The target is a DRTGG domain-containing protein from Mesoaciditogaceae.

Target sequence: MLLSEITRIVEGKALWNFDDKDCDVCGATDMLSELLAVGRDGMLLISGMATSQLIKTADIVGVGGILIVRGKNIPEEMIELAKKYDIPLISTKLVMFTACGRLFCSGLSDINGTRFGY

Starting minibinder: MRLEIIMRLLEYLAERGKLMELYRIVRDSGDDKLEKVMEFLNKHAGGFQKFTDKDVEDTVTVVEVILDAMQ

A model of the two together, with the target as the first chain:
């Protein structure tokens, strides 16, 4: 699924001008240790953590894009770091459960390949 | 540096009894943290690979996440 379509589904906004690309796998966590343990190269990371440490950790894992939930104010430093690492960064006012639910029901998989209705 | 390589580095250090010293350096150091970790890795893991500044930064990032999870 293209990040532009993901952005529309979650009523979000892109926080910088990144190239559109596909993410088909999602992981959602507010714990950086969980991201290290179970994160997948190329996945969409869904998180409520608006920190530069999230961006640094996501880069190491090889995350394909980041969706920040709950309408968090995103520090300019975090946006600049995402640009530096070429990591798509999207925000939404939705809470994590709603964002995850919409994306899962739209056909995105979890980190184990589980999809809605399959 | 890729996450799988960082985890192999930490295992390499653990096998040599040096992992806890790395953790202490990362936990306890201030503004000189990256310099101290570079020196530590060159001394105790030179046989694993050569380290760039980015490799040290990435290693410190992963260790900081691990240490925070242990609290």
């Amino acid at each position: 699924m293209l990040l532009s379509e993901i952005t529309r589904i979650v009523e979000g906004k892109a926080l910088w001008n990144f190239d559109d690309k596909d993410c088909d796998v999602c992981g959602a966590t507010d714990m950086l240790s969980e991201l290290l343990a179970v994160g997948r190269d190329g996945m969409l990371l869904i998180s409520g953590m608006a920190t530069s440490q999230l961006i640094k950790t996501a880069d190491i894992v090889g995350v394909g894009g980041i969706l920040i939930v709950r309408g968090k104010n995103i520090p300019e430093e975090m946006i600049e770091l995402a640009k530096k690492y070429d990591i798509p960064l999207i925000s939404t006012k939705l809470v994590m459960f709603t964002a995850c639910g919409r994306l899962f029901c739209s056909g995105l998989s979890d980190i184990n390949g589980t999809r809605f209705g399959y | 540096m890729r996450l799988e390589i960082i985890m192999r580095l930490l295992e390499y250090l653990a096998e040599r009894g040096k992992l806890m010293e790395l953790y202490r350096i990362v936990r306890d150091s201030g503004d000189d943290k990256l310099e101290k970790v570079m020196e530590f890795l060159n001394k105790h893991a030179g046989g694993f690979q050569k380290f760039t500044d980015k490799d040290v930064e990435d290693t410190v990032t992963v260790v900081e996440v691990i240490l925070d999870a242990m609290q």

Every structure here, and every gain, loss or lack of change, is computed rather than measured.

## Mutant 1

With p.Met1Gly/p.Asn42Arg in the binder, predicted affinity rises. Met1 only grazes target Ile60, and neither Gly1 nor either residue at position 42, in helix 3, holds a contact. Binder Arg2, however, now lies against target Asp59, forming a salt bridge and a hydrogen bond to its backbone, while binder Val62 leaves target Leu36. The gain may therefore be indirect. Both replacements enter the working design.

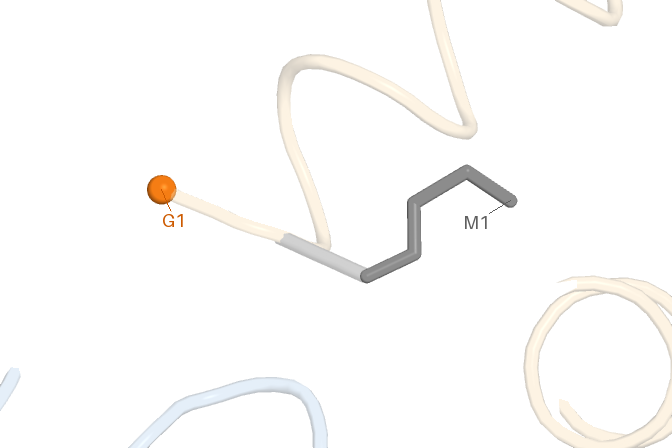
The p.Met1Gly site, old binder overlaid on the new pose, with old in gray and new in orange; target residues, blue in close-ups, are too distant to appear. Throughout, dashed lines are the polar contacts of just the one model drawn; the text goes by what most predictions agree on, which may be fewer bonds.

## Mutant 2

Computed binding goes down sharply for p.Arg2Glu/p.Thr61Ala/p.Val65Ile. In the working design, Arg2 pairs with target Asp59, while on helix 4 Thr61 rests on target Lys56 and Ile60, and Val65 on target Leu32, Ser33 and Leu36. The mutant cannot be placed reliably, so charge repulsion and lost packing are only plausible causes.

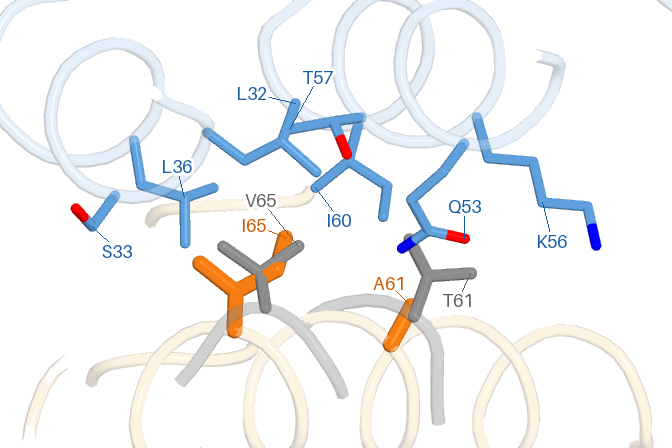
Replacements p.Thr61Ala/p.Val65Ile with target Leu32, Ser33, Leu36, Lys56 and Ile60.

## Mutant 3

The p.Leu3Met/p.Ala69Thr mutant is predicted to bind far more weakly. Met3 in helix 1 covers target Leu36 and Ile60 as leucine does, and Thr69 in helix 4, like alanine, just brushes target Ser33. These contacts do not explain the loss.

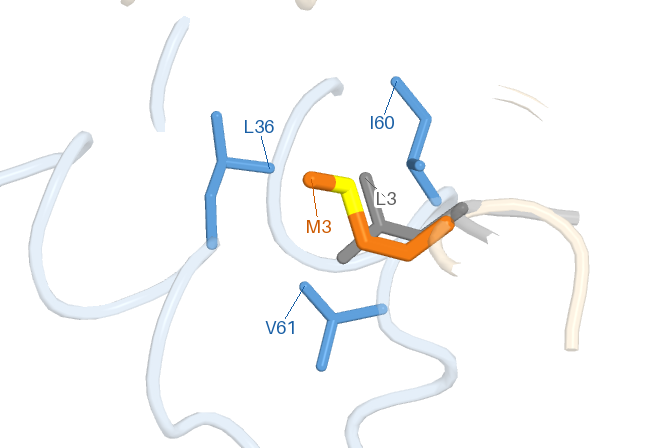
Replacement p.Leu3Met with target Leu36, Ile60 and Val61.

## Mutant 4

For p.Leu3Met/p.Val65Ile, predicted affinity decreases. Both positions keep their packing, Met3 adds a main-chain hydrogen bond to target Ile60, and Ile65 reaches target Thr57. Binder Val62 also regains target Leu36, but binder Thr61 leaves target Lys56 and binder Glu64 loses its hydrogen bond to target Gln53. The new contacts apparently fail to compensate.

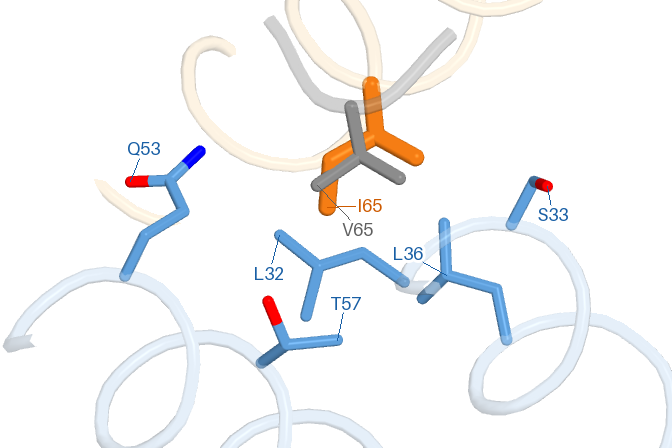
Replacement p.Val65Ile with target Leu32, Ser33, Leu36, Gln53 and Thr57.

## Mutant 5

The helix 4 combination p.Glu57Gln/p.Val62Thr/p.Glu64Trp is predicted to be harmful. Position 57 stays marginal to target Tyr85. The more polar Thr62 loosens valine's contact with target Ile60, and Trp64 leans on target Gln53 without glutamate's hydrogen bond. Either difference could account for the cost.

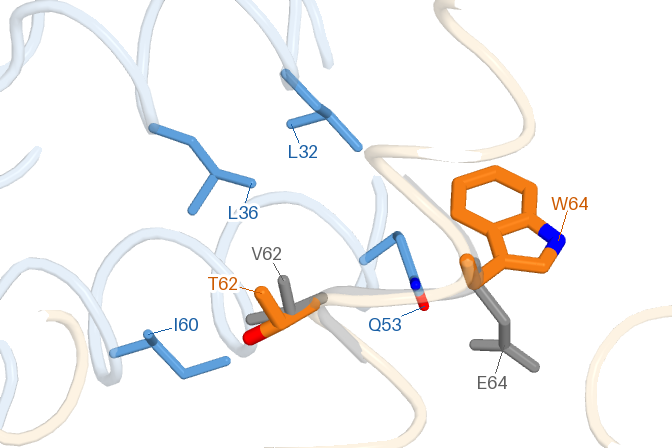
Replacements p.Val62Thr/p.Glu64Trp with target Leu32, Leu36, Gln53 and Ile60.

## Mutant 6

With p.Lys54Gln/p.Glu57Ala/p.Glu64Lys, predicted affinity falls. Lys54, on helix 4, makes a salt bridge to target Asp59 and a hydrogen bond to target Tyr85; Gln54 makes neither. Ala57 has no stable partner, and Lys64 lacks the hydrogen bond to target Gln53. Binder Arg2 shifts its packing from target Asp59 to Ile60. The polar losses probably outweigh any relief as binder Asp58 parts from the like-charged target Asp59.

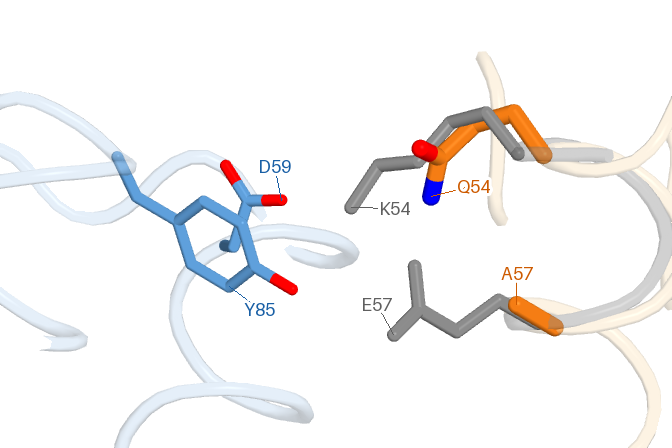
Replacements p.Lys54Gln/p.Glu57Ala with target Asp59 and Tyr85.

## Mutant 7

The pair p.Glu57Leu/p.Asp58Val is predicted to be very harmful. Binder Glu57 hardly meets target Tyr85, whereas Asp58 sits against target Ile60, close to target Asp59. Removing that like-charge pairing looks attractive, but no dependable complex emerges to show why it does not pay.

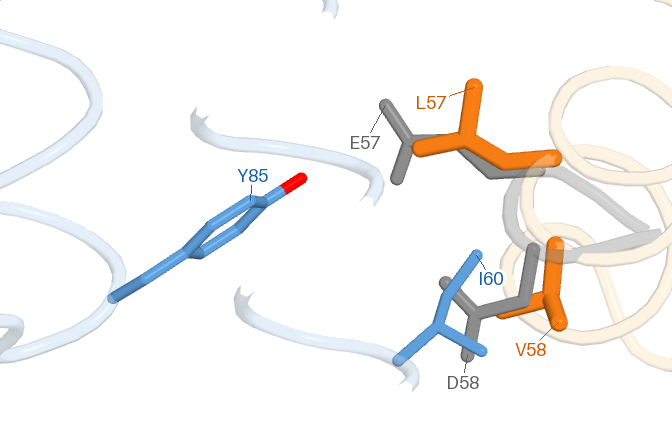
Replacements p.Glu57Leu/p.Asp58Val with target Ile60 and Tyr85.

## Mutant 8

Predicted affinity falls steeply with p.Asp58Glu/p.Ala69Phe. Glu58 retains both the contact with target Ile60 and the negative charge near target Asp59, and Phe69 extends onto target Met31 and Ser33. Meanwhile the binder loses its Lys54 salt bridge and Glu64 hydrogen bond, suggesting that the larger side chains disturb how helix 4 sits.

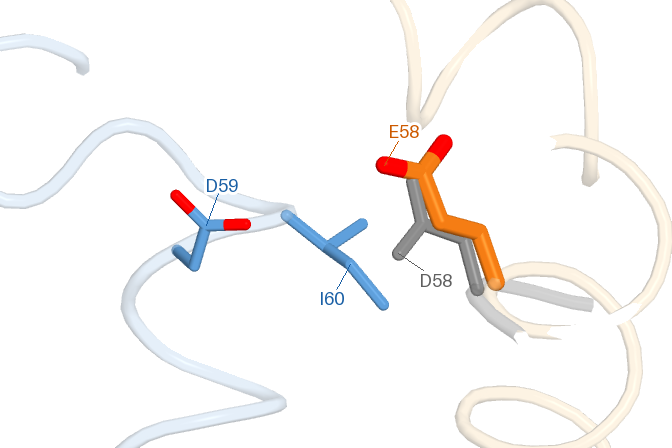
Replacement p.Asp58Glu with target Asp59 and Ile60.

## Mutant 9

The combination p.Arg2Asn/p.Val65Ile is predicted to be harmless, leaving binding about level. Asn2 gives up arginine's hold on target Asp59, but binder residues 2 and 3 gain main-chain hydrogen bonds to target Ile60. Ile65 again reaches target Thr57 as contacts to target Lys56 and Gln53 lapse. The trades seem to cancel, and neither replacement is kept.

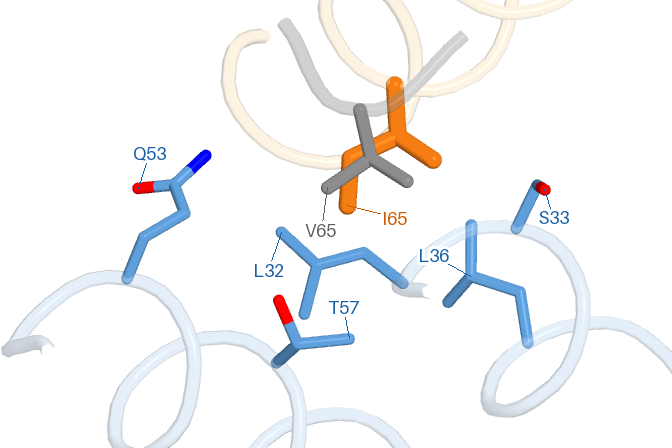
Replacement p.Val65Ile beside target Leu32, Ser33, Leu36, Gln53 and Thr57.

## Mutant 10

The p.Leu3Trp/p.Asp58Met mutant is predicted to bind much more weakly. Both original residues touch target Ile60, and Leu3 also meets target Leu36. An indole may be too bulky for this spot, although the modelled arrangement is too uncertain to tell.

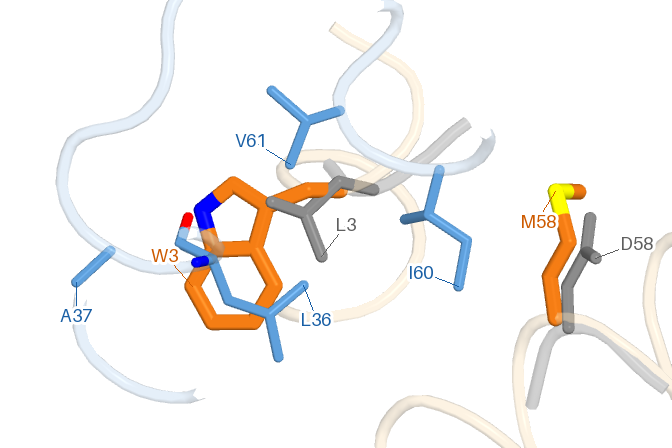
Replacements p.Leu3Trp/p.Asp58Met with target Leu36, Ala37, Ile60 and Val61.

## Mutant 11

Computed binding is essentially unchanged by p.Leu3Ile/p.Val62Tyr. Ile3 keeps target Leu36 and Ile60 and adds target Val61, while Tyr62 lies on target Leu36 instead of Ile60. The hydrophobic patch stays covered, which may explain the tolerance. The working design remains mutant 1.

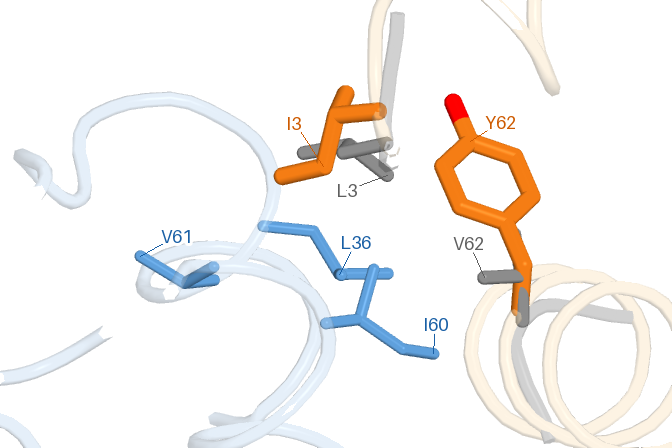
Replacements p.Leu3Ile/p.Val62Tyr with target Leu36, Ile60 and Val61.

## Mutant 12

With p.Arg2Glu/p.Glu57Arg, computed binding goes down. Glu2 turns the salt bridge with target Asp59 into a meeting of negative charges, the likeliest cause. Arg57 loses only a glancing contact with target Tyr85, and binder Val62 recovers target Leu36.

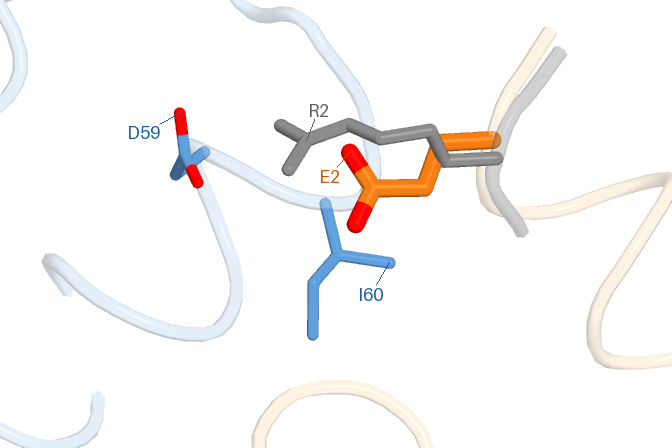
Replacement p.Arg2Glu with target Asp59 and Ile60.

## Mutant 13

Predicted affinity decreases greatly for p.Arg2Val/p.Thr61Leu/p.Ala69Pro. There is no trustworthy pose, so only chemistry offers suggestions: Val2 cannot form a salt bridge with target Asp59, Leu61 may crowd target Lys56 and Ile60, and Pro69 may distort the end of helix 4.

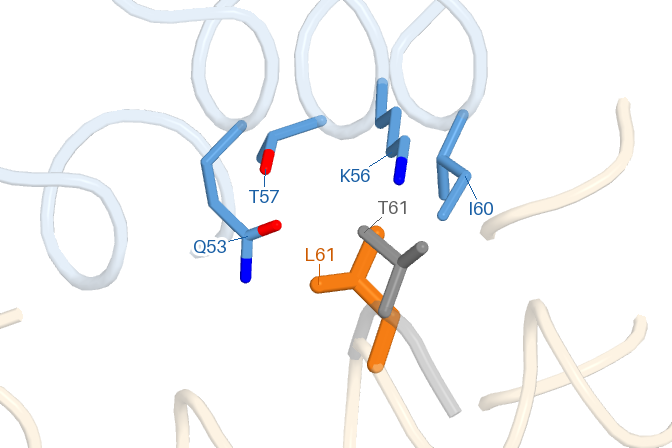
Replacement p.Thr61Leu with target Gln53, Lys56, Thr57 and Ile60.

## Mutant 14

The pair p.Glu57Leu/p.Asp58Trp is predicted to be strongly harmful. Leu57 still skims target Tyr85, and Trp58 keeps target Ile60 while trading the like-charge pairing with target Asp59 for a hydrogen bond. The cost may lie elsewhere, since binder Arg2 no longer rests against target Asp59 and binder Glu64 releases target Gln53.

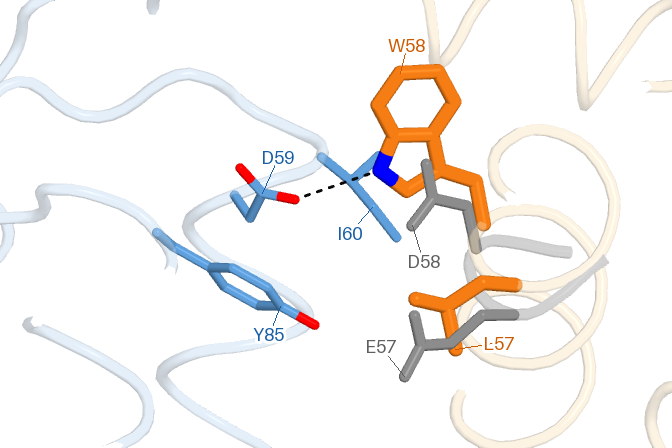
Replacements p.Glu57Leu/p.Asp58Trp with target Asp59, Ile60 and Tyr85.

## Mutant 15

The p.Glu4Pro/p.Gln49Met mutant is predicted to bind more tightly. Neither position 4 in helix 1 nor position 49 in a loop holds the target, before or after. Yet the backbone of binder Gly1 now hydrogen-bonds to target Asp41, and binder Arg2 and Leu3 pair main chain to main chain with target Ile60, as Arg2 releases the backbone of target Asp59. Proline may shape the N-terminus for this, though its effect is not isolated. Both replacements join the working design.

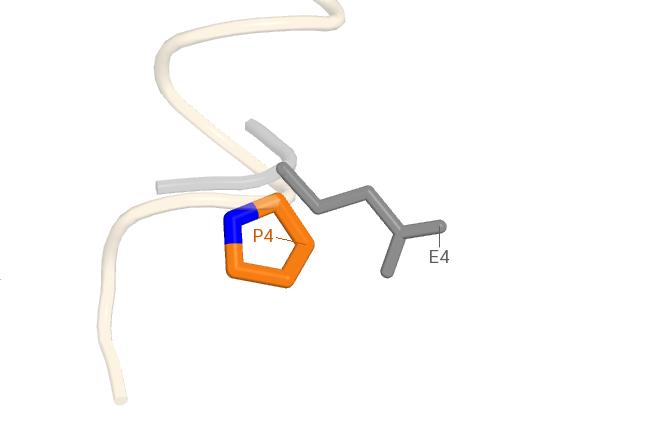
Replacement p.Glu4Pro, with no target residue near enough to draw.

## Mutant 16

With p.Arg2Glu/p.Lys54Ala, predicted affinity falls heavily. Glu2 keeps the main-chain bond to target Ile60 and binder Leu3 gains target Val61, but both salt bridges to target Asp59 vanish, along with the hydrogen bond to target Tyr85. Depriving that aspartate of its positive partners probably drives the loss.

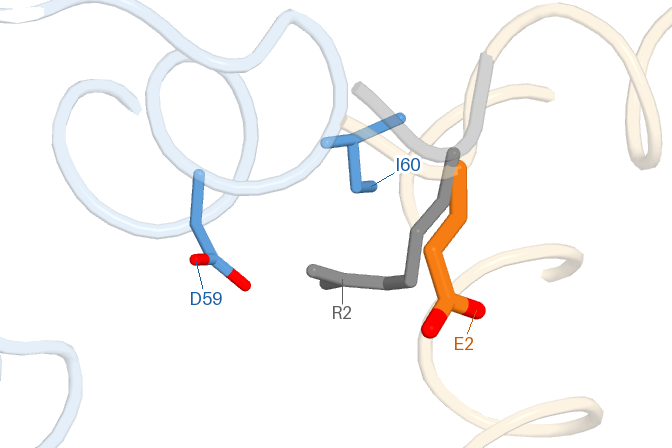
Replacement p.Arg2Glu beside target Asp59 and Ile60.

## Mutant 17

The combination p.Ala14Glu/p.Lys43Arg/p.Thr59Val is predicted to be helpful. These binder positions, in helices 1, 3 and 4 respectively, have no lasting target contact in either form, so the interface offers no explanation. All three are carried into the working design.

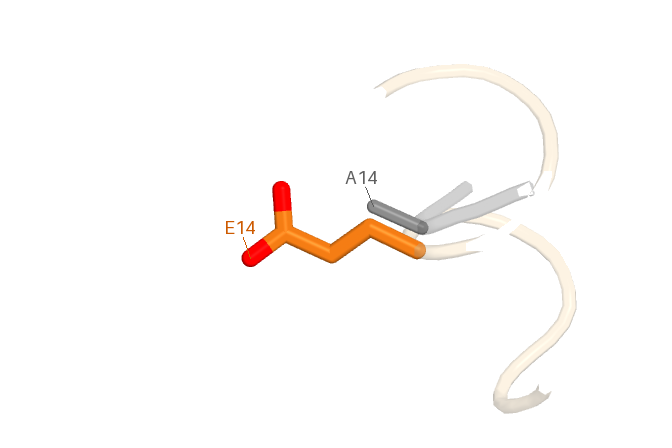
Replacement p.Ala14Glu, with no target residue within drawing range.

## Mutant 18

Computed binding goes far down with p.Ile6Ala/p.Lys54Thr/p.Val65Asn. Binder Ile6 only grazes target Ile60, but Lys54 bonds to target Asp59 and Tyr85, and Val65 covers target Leu32, Ser33 and Leu36. Losing the charge and facing leucines with an amide could both hurt, though the mutant's placement is unreliable.

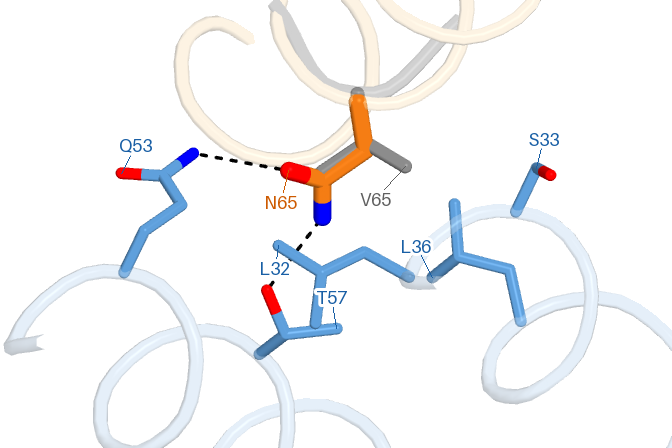
Replacement p.Val65Asn with target Leu32, Ser33, Leu36, Gln53 and Thr57.

## Mutant 19

The p.Gly1Asp/p.Leu3Phe/p.Glu64Arg mutant is predicted to bind far more weakly. Asp1 touches target Val61 but lacks glycine's backbone bond to target Asp41. Phe3 keeps target Leu36 while losing both packing and main-chain bonding to target Ile60. Position 64 stays marginal to target Gln53. Although binder Arg2 regains the backbone of target Asp59, the disturbed N-terminus seems the likely cause.

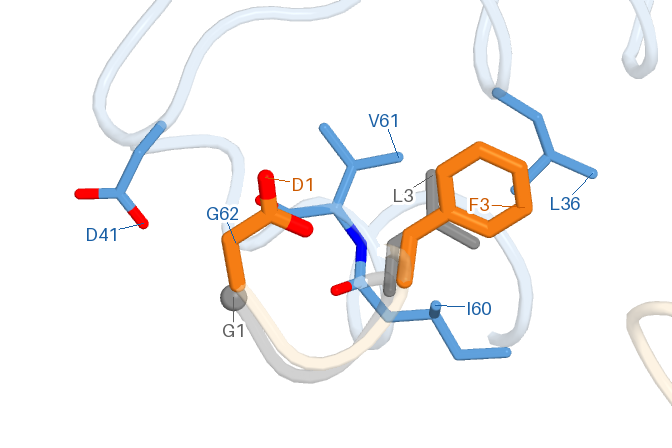
Replacements p.Gly1Asp/p.Leu3Phe with target Leu36, Asp41, Ile60, Val61 and Gly62.

## The final design

Mutant 17 is the best overall, with a confidently modelled interface and predicted binding far above the start. It carries p.Met1Gly/p.Glu4Pro/p.Ala14Glu/p.Asn42Arg/p.Lys43Arg/p.Gln49Met/p.Thr59Val.

Final sequence: GRLPIIMRLLEYLEERGKLMELYRIVRDSGDDKLEKVMEFLRRHAGGFMKFTDKDVEDVVTVVEVILDAMQ

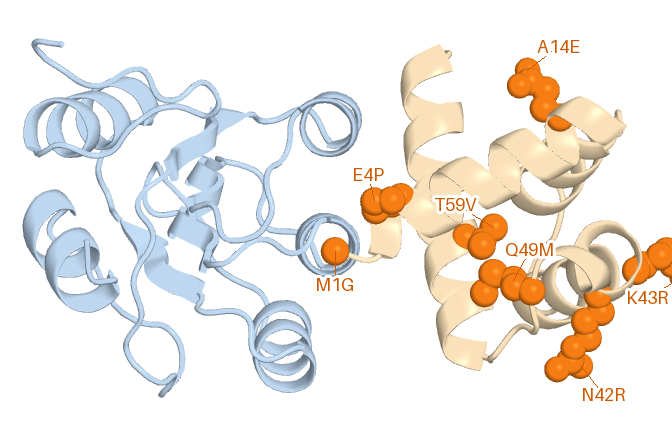
The whole final complex, target pale blue and binder pale orange, with side chains that differ from the start as orange spheres.

## What this target wants

The predictions favor modest, largely aliphatic side chains over target Leu32, Leu36 and Ile60, supplied by binder Leu3, Thr61, Val62 and Val65, though Ile3 with Tyr62 is tolerated. They also favor positive partners for target Asp59, here binder Arg2 and Lys54, and an N-terminal backbone able to bond to target Asp41 and Ile60. Every gain comes from replacements at the edge of this interface or outside it.

Binder Asp58 is best kept despite its like-charged neighbor, since every mutant that changes it fares much worse. The predictions also argue against an acid at binder position 2, removal of Lys54 or Thr61, and methionine or an aromatic ring at position 3. Each of these is seen only alongside other replacements, so the warnings rest on recurring patterns.